Client: The target is a sigma factor-like helix-turn-helix DNA-binding protein from Bacillaceae: MGAVSIDIAANGRRLESAFPLHTVEGVESFLEKLVSLEELKYTAGDYDVTIWLVDFYEALYEAKLSQAEKKIVYFLYFEGYRQKDLTEMFGYHKNTVNTLKKRAILKLAKYYDEIRQLEVNF

My starting minibinder is: NEEEEGEEVTPEGYAAFDRASDVFMEQNLALLFEPDPEERRRKRAESLQALMAAAAPPFRRLLRPLQ

Co-folded model of the target and the binder:
């Protein structure tokens, strides 16, 4: 058998079965598990998890997050800061941090829902 | 304001940190796609050093876990 063919759409459907990323809950669950998924990538050599992570990283650039929204997600979920830490770092009120987080999660869910709709209509 | 180090941050200090953290975040998100682990570690270290250099003292306390 020759080189493995990476089918992004097929891998996207497998990712959606494990994490329904077209929903707010699915995106939030995936974000909360990012560190565990990164660890699994290195320890288990799981090729599917690596593709899921790459796909999600690209979604971060494609979901039209504002710079503030992207920054909140980055520090909360990639660097592991608490929301209160971010209020100190950026001078935001706690409600502002939570609002930016929720907006970012919603935009990511809409991105994946849009992709899902395109696949259903074909 | 130069005499009030430690816990007090000026508006200019917040703005400088905000800009530096934008740069830090963008650099480290781009590194998720860097396939060479040695280059990834080197570039992360440079990125973090730049952020630390731009950070007023109260921010350095918050950044310590990244080191």

Consultant: Every structure and outcome here is computed, not measured.

Client: Does E26->R in the binder cost us any binding?

Consultant: Yes, binding is predicted to drop. E26, on helix 2, forms a salt bridge with target K70, and with arginine no reliable pose emerges. Two positive charges facing each other probably explain it.

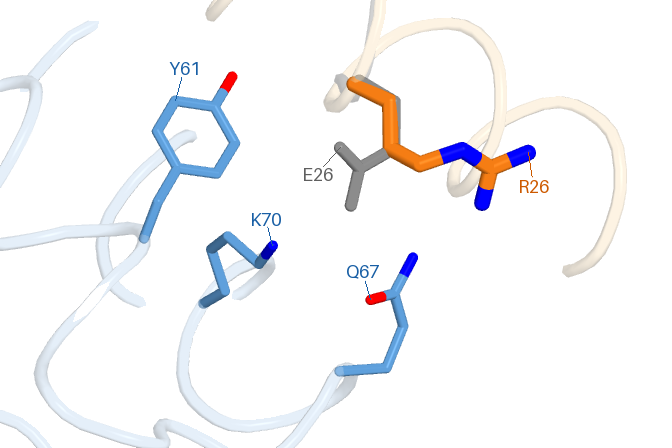
E26->R on the earlier pose near target Y61, Q67 and K70, with the old side chain gray, the new orange and target residues blue. Each close-up shows one of several predicted models, with close polar atoms joined by dashes; the description keeps to bonds found in a majority of the models.

Client: Weaker or stronger with F24->R?

Consultant: Much weaker, by prediction. F24, also on helix 2, rests against target Y74 and F75, while the variant has no dependable placement. A long, charged side chain likely suits that aromatic patch poorly.

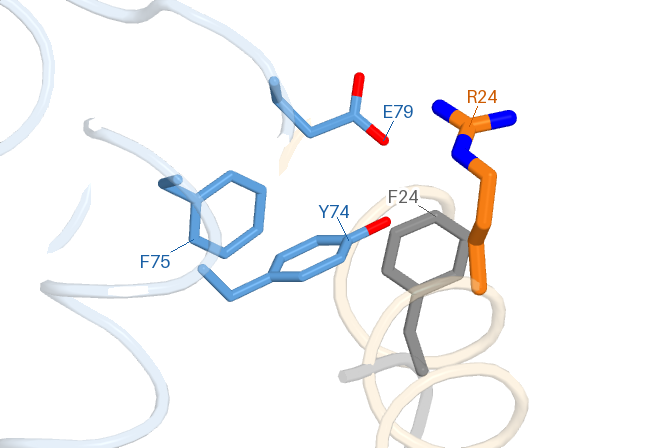
F24->R beside target Y74, F75 and E79.

Client: For my report, what is the expected effect of M25->D with A30->I?

Consultant: Expected to diminish binding sharply. In helix 2, M25 lies against target K70, K71 and Y74, whereas A30 has no lasting contact. The new pose is uncertain. Short, charged aspartate may lack methionine's greasy reach, but neither replacement is isolated.

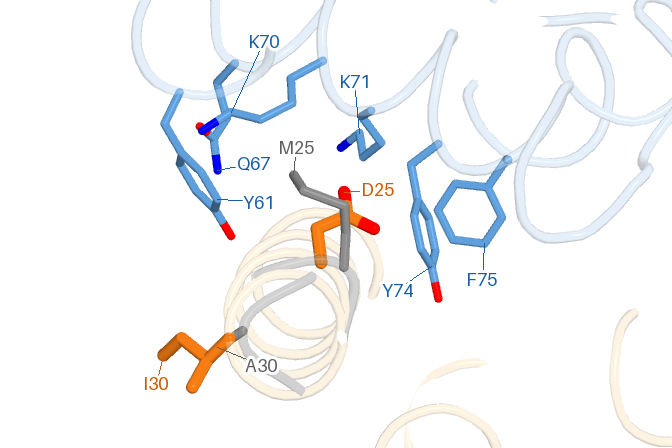
M25->D and A30->I on the earlier pose, with target K70, K71 and Y74.

Client: What is the effect of Y14->F with L62->Q?

Consultant: Negative, as modelled. Y14, on helix 2, covers target F90 and G91. L62, on helix 4, touches target E88 and M89 and makes a backbone hydrogen bond to Y81. No convincing pose remains, and either the missing hydroxyl or the more polar glutamine could be responsible.

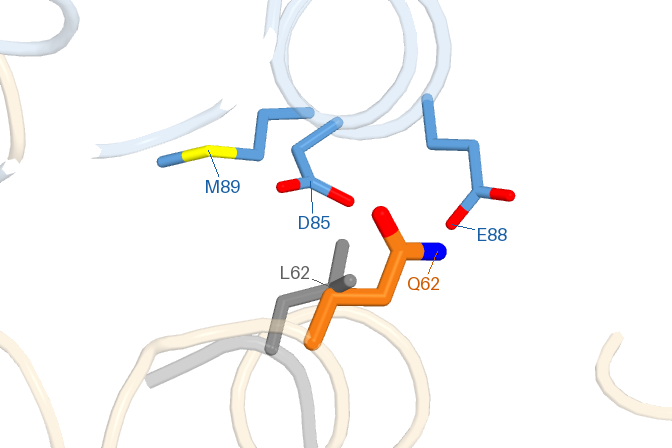
L62->Q on the earlier pose, near target D85, E88 and M89.

Client: Does F59->P undermine what the working design does well?

Consultant: Yes, severely, the prediction says. F59 leans on target M89, and the proline variant finds no clear pose. Proline lacks a backbone NH and may distort helix 4.

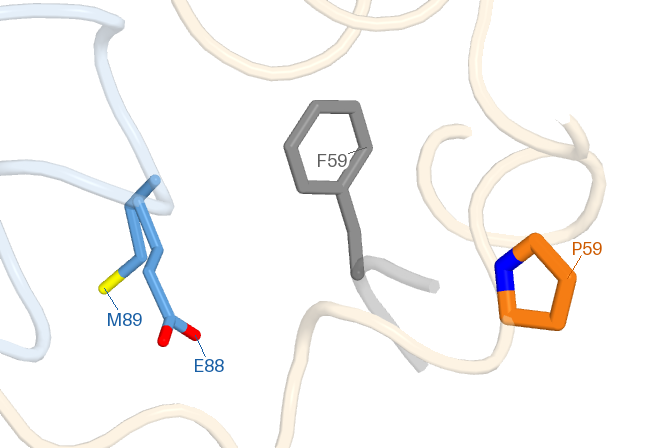
F59->P on the earlier pose, near target E88 and M89.

Client: Does Y14->D cost us anything?

Consultant: Yes, predicted binding falls. The binder sits differently, with D14 making a backbone hydrogen bond to target Q67 where tyrosine lay on F90 and G91. That ring may help hold the original orientation.

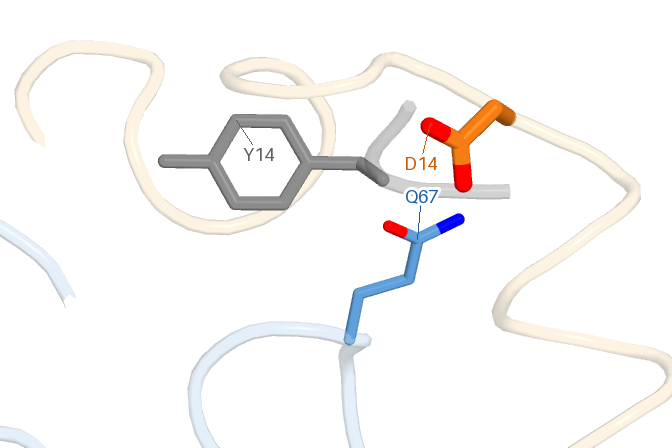
Y14->D near target Q67, with the old binder laid onto the new pose.

Client: Weaker or stronger with N28->V and R44->N?

Consultant: Predicted weaker. N28, on helix 2, touches target Y74, and R44, on helix 3, pairs with target E79. In a changed pose, V28 meets target Y57 and N44 meets Y61. The salt bridge is gone, but I cannot separate the two effects.

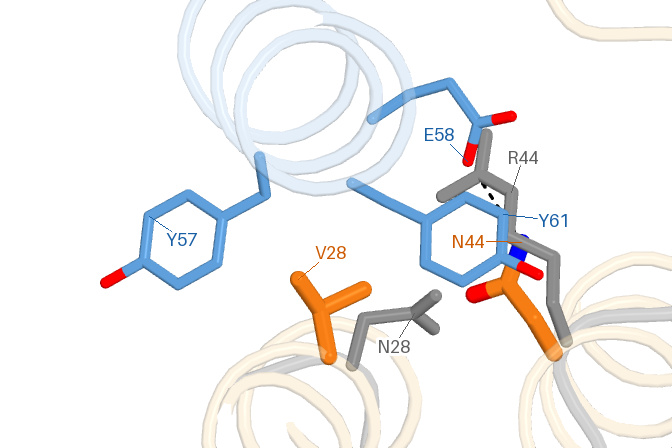
N28->V and R44->N near target Y57, E58 and Y61, with the old binder laid onto the new pose.

Client: What should I expect from E26->I?

Consultant: Expect greatly diminished binding. Isoleucine cannot form the salt bridge to target K70, and the pose becomes unreliable. With both a positive and a nonpolar substitute faring worse, the negative charge seems to matter.

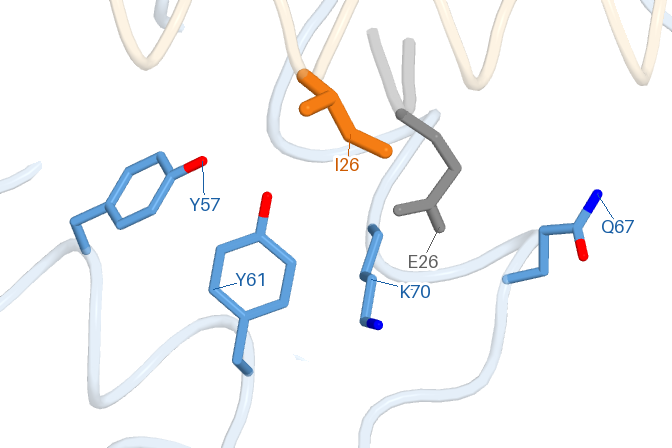
E26->I near target Y57, Y61, Q67 and K70.

Client: Y14->K with N28->I?

Consultant: Negative, in the prediction. The originals touch target F90 and G91, and Y74, respectively; the variant has no trustworthy pose. Every design lacking Y14 so far ranks lower, though here N28->I may share the blame.

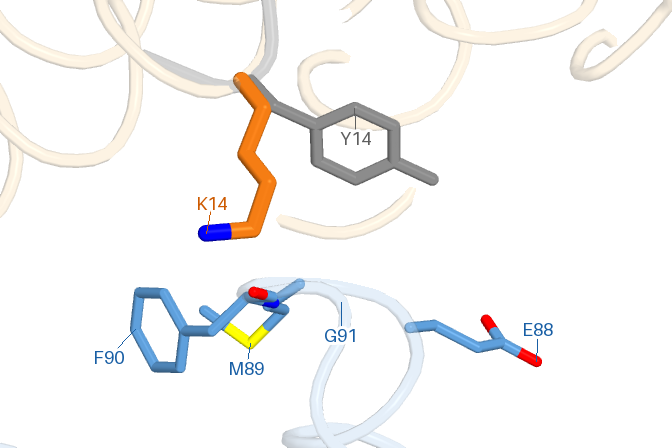
Y14->K on the earlier pose, near target M89, F90 and G91.

Client: Does D18->Y undermine the working design?

Consultant: Yes, as computed. D18, on helix 2, holds target K71 through a salt bridge and a backbone hydrogen bond. Tyrosine, in another pose, contacts target G45, Y47 and T50, hydrogen bonding to the backbone of the first two. These apparently cannot make up for the original arrangement.

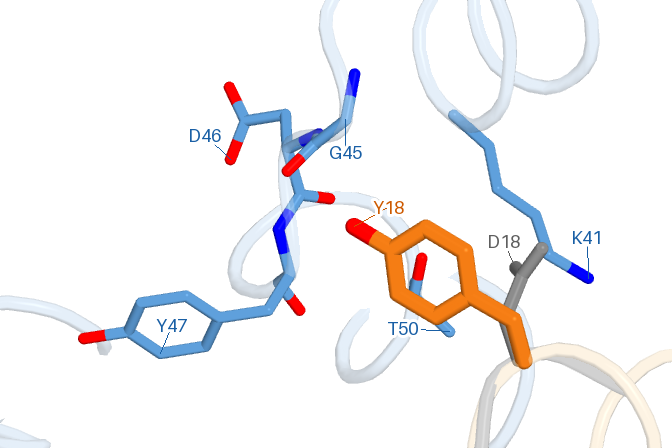
D18->Y near target G45, Y47 and T50, with the old binder laid onto the new pose.

Client: Do F24->A and R44->N together cost us binding?

Consultant: No, predicted binding roughly holds, but the working design stays. A24 only grazes target Y74, N44 grazes Y74 and E79, and L62 loses its bond to target Y81. Perhaps compensating, binder Y14 reaches target M89, N28 hydrogen bonds to Y74, and P37 meets Y42. So neither F24 nor R44 looks essential, and the trouble with F24->R was probably the arginine itself.

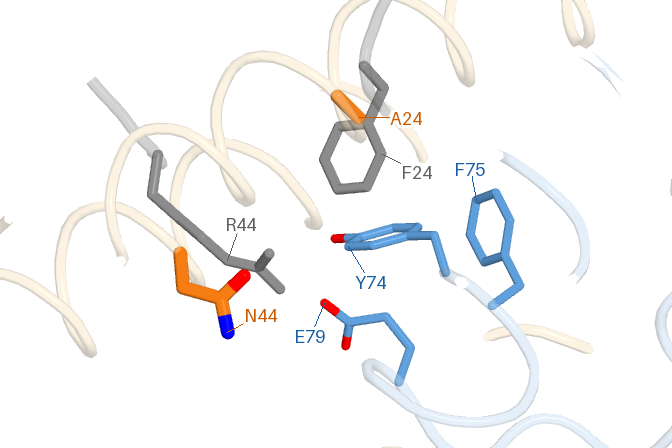
F24->A and R44->N with target Y74, F75 and E79.

Client: Weaker or stronger with L63->E?

Consultant: Far weaker, as modelled. L63, on helix 4, just brushes target Y81 and M89, yet glutamate leaves no credible pose. Such light contact hardly explains that; the charge may disturb the binder's own packing.

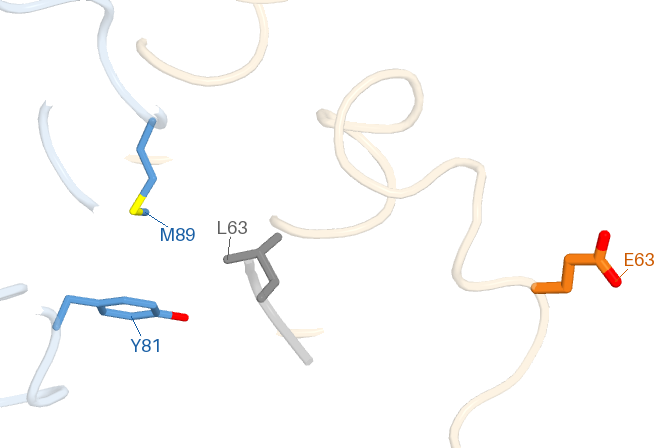
L63->E on the earlier pose, near target Y81 and M89.

Client: What do I report for R19->A?

Consultant: Expected to enhance binding, so it enters the working design. Neither residue at this helix 2 position touches the target consistently, so contacts do not explain the gain. Alanine may steady the helix or remove positive charge from the face approaching the target's lysines.

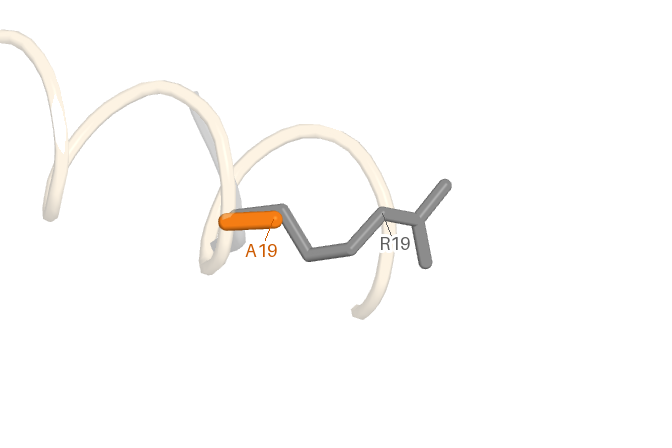
R19->A, with no target residue close enough to draw.

Client: The effect of F59->K?

Consultant: Negative, and heavily so in the prediction. Phenylalanine's contact with target M89 gives way to an unsettled pose. Lysine is comfortable in helices, so its charge beside that methionine is the likelier problem.

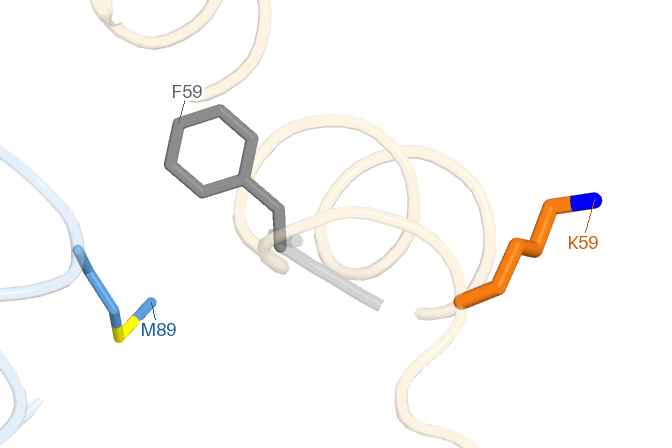
F59->K on the earlier pose, beside target M89.

Client: Does L62->R undermine the working design?

Consultant: No, it is predicted to keep pace, though it is not adopted. Arginine retains the bond to target Y81 and the M89 contact, and adds salt bridges to D85 and E88. Binder F24 gains target E79, but N28, L29 and L66 lose contact with target Y74, K70 and E79, respectively, perhaps cancelling the benefit.

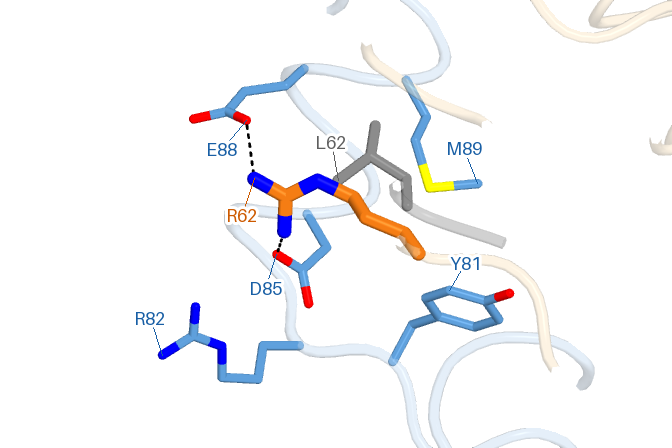
L62->R near target Y81, D85, E88 and M89, with the old binder laid onto the new pose.

Client: Does F17->V cost us anything?

Consultant: No, it gains predicted binding and is carried forward. F17, on helix 2, presses on target M89 and F90, which valine merely skims. Binder L29 gains target Y57 and L63 gains M89, while N28 loses Y74, L29 loses K70 and F33 loses E58. The smaller side chain may let the helices seat better.

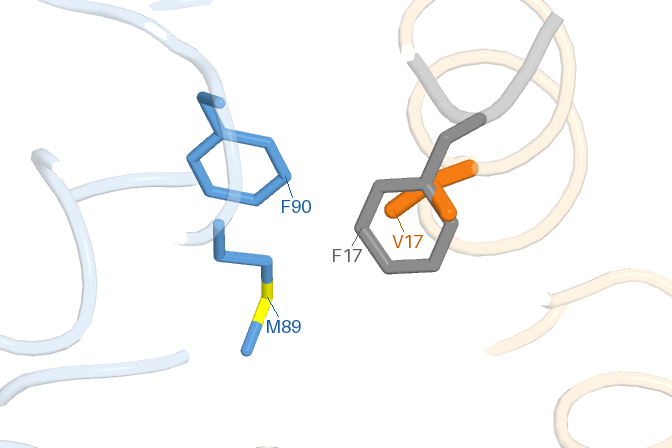
F17->V beside target M89 and F90.

Client: Weaker or stronger with F59->Q and P65->R?

Consultant: Predicted stronger, and both join the working design. Q59 swaps packing on target M89 for a hydrogen bond to its backbone. Further along helix 4, P65 hardly reaches target Y81, whereas R65 lies against it and hydrogen bonds to the backbone of G80. Binder L32 gains a backbone bond to target K41, and R61 loses its salt bridge to E88. The new hydrogen bonds plausibly help, but neither replacement can take sole credit.

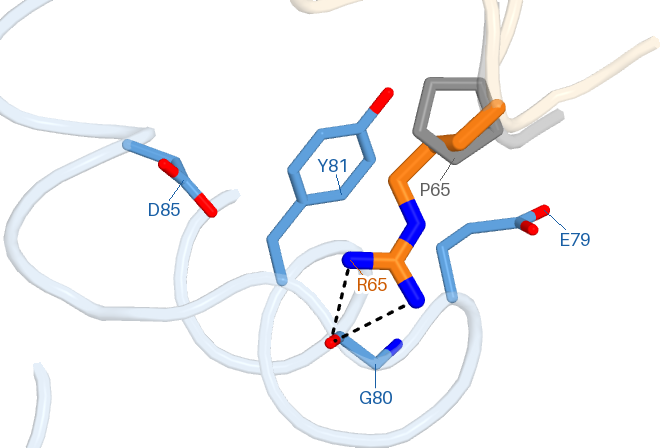
P65->R near target E79, G80, Y81 and D85.

Client: What is the expected effect of D18->E?

Consultant: Essentially none is expected, so D18 stays. Glutamate keeps both links to target K71 and adds a hydrogen bond to Y92, while binder L32 gains contact with target Y57. Either acid seems to serve.

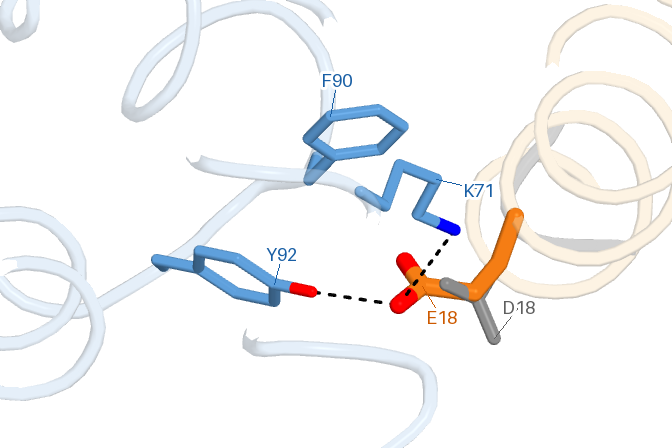
D18->E with target K71, F90 and Y92.

Client: And D18->V?

Consultant: Negative, by a large predicted margin. Valine has no charge to pair with target K71, and no secure pose appears. Alongside the tyrosine and glutamate results, this suggests the position needs an acid.

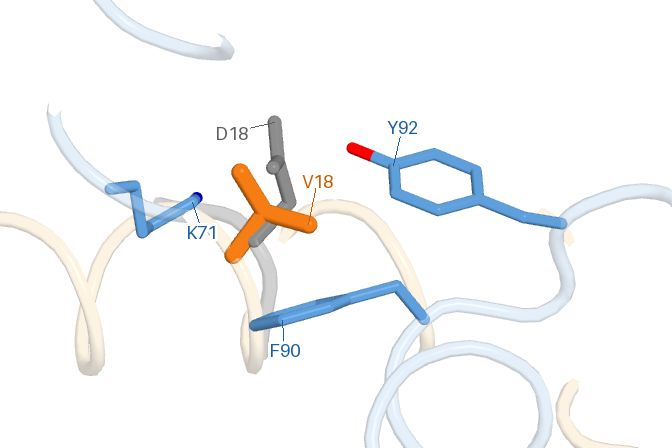
D18->V on the earlier pose, near target K71, F90 and Y92.

Client: Which design comes out best?

Consultant: The one carrying F17->V, R19->A, F59->Q and P65->R, predicted to bind far better than the start, with a confident interface: NEEEEGEEVTPEGYAAVDAASDVFMEQNLALLFEPDPEERRRKRAESLQALMAAAAPPQRRLLRRLQ

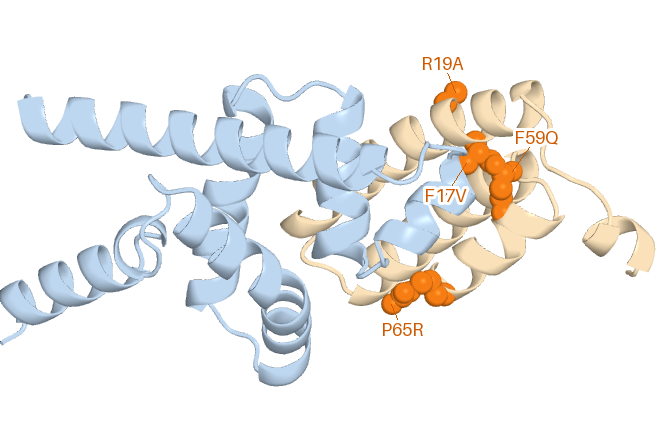
The final complex, target pale blue and binder pale orange, with changed side chains as orange spheres.

Client: So what does this target want from a binder?

Consultant: The predictions favor acids on helix 2 facing the target's lysines: aspartate or glutamate at 18 for K71, and glutamate at 26 for K70. D22 also pairs with K71, though it is never varied. Around these, they favor nonpolar cover: Y14 and a small V17 on target F90, and M25 on Y74. Binder L29, L32 and F33, also unvaried, extend that cover to target Y57 and F78.

On helix 4, they favor L63 against target M89, with Q59 and R65 together bonding to the target backbone. Position 62 accepts leucine or arginine. Away from the contacts, alanine beats arginine at 19.

They disfavor losing the acid at 18 or 26, aspartate at 14, arginine at 24, glutamate at 63, and proline or lysine at 59. Extra contacts alone do not reliably improve predicted binding.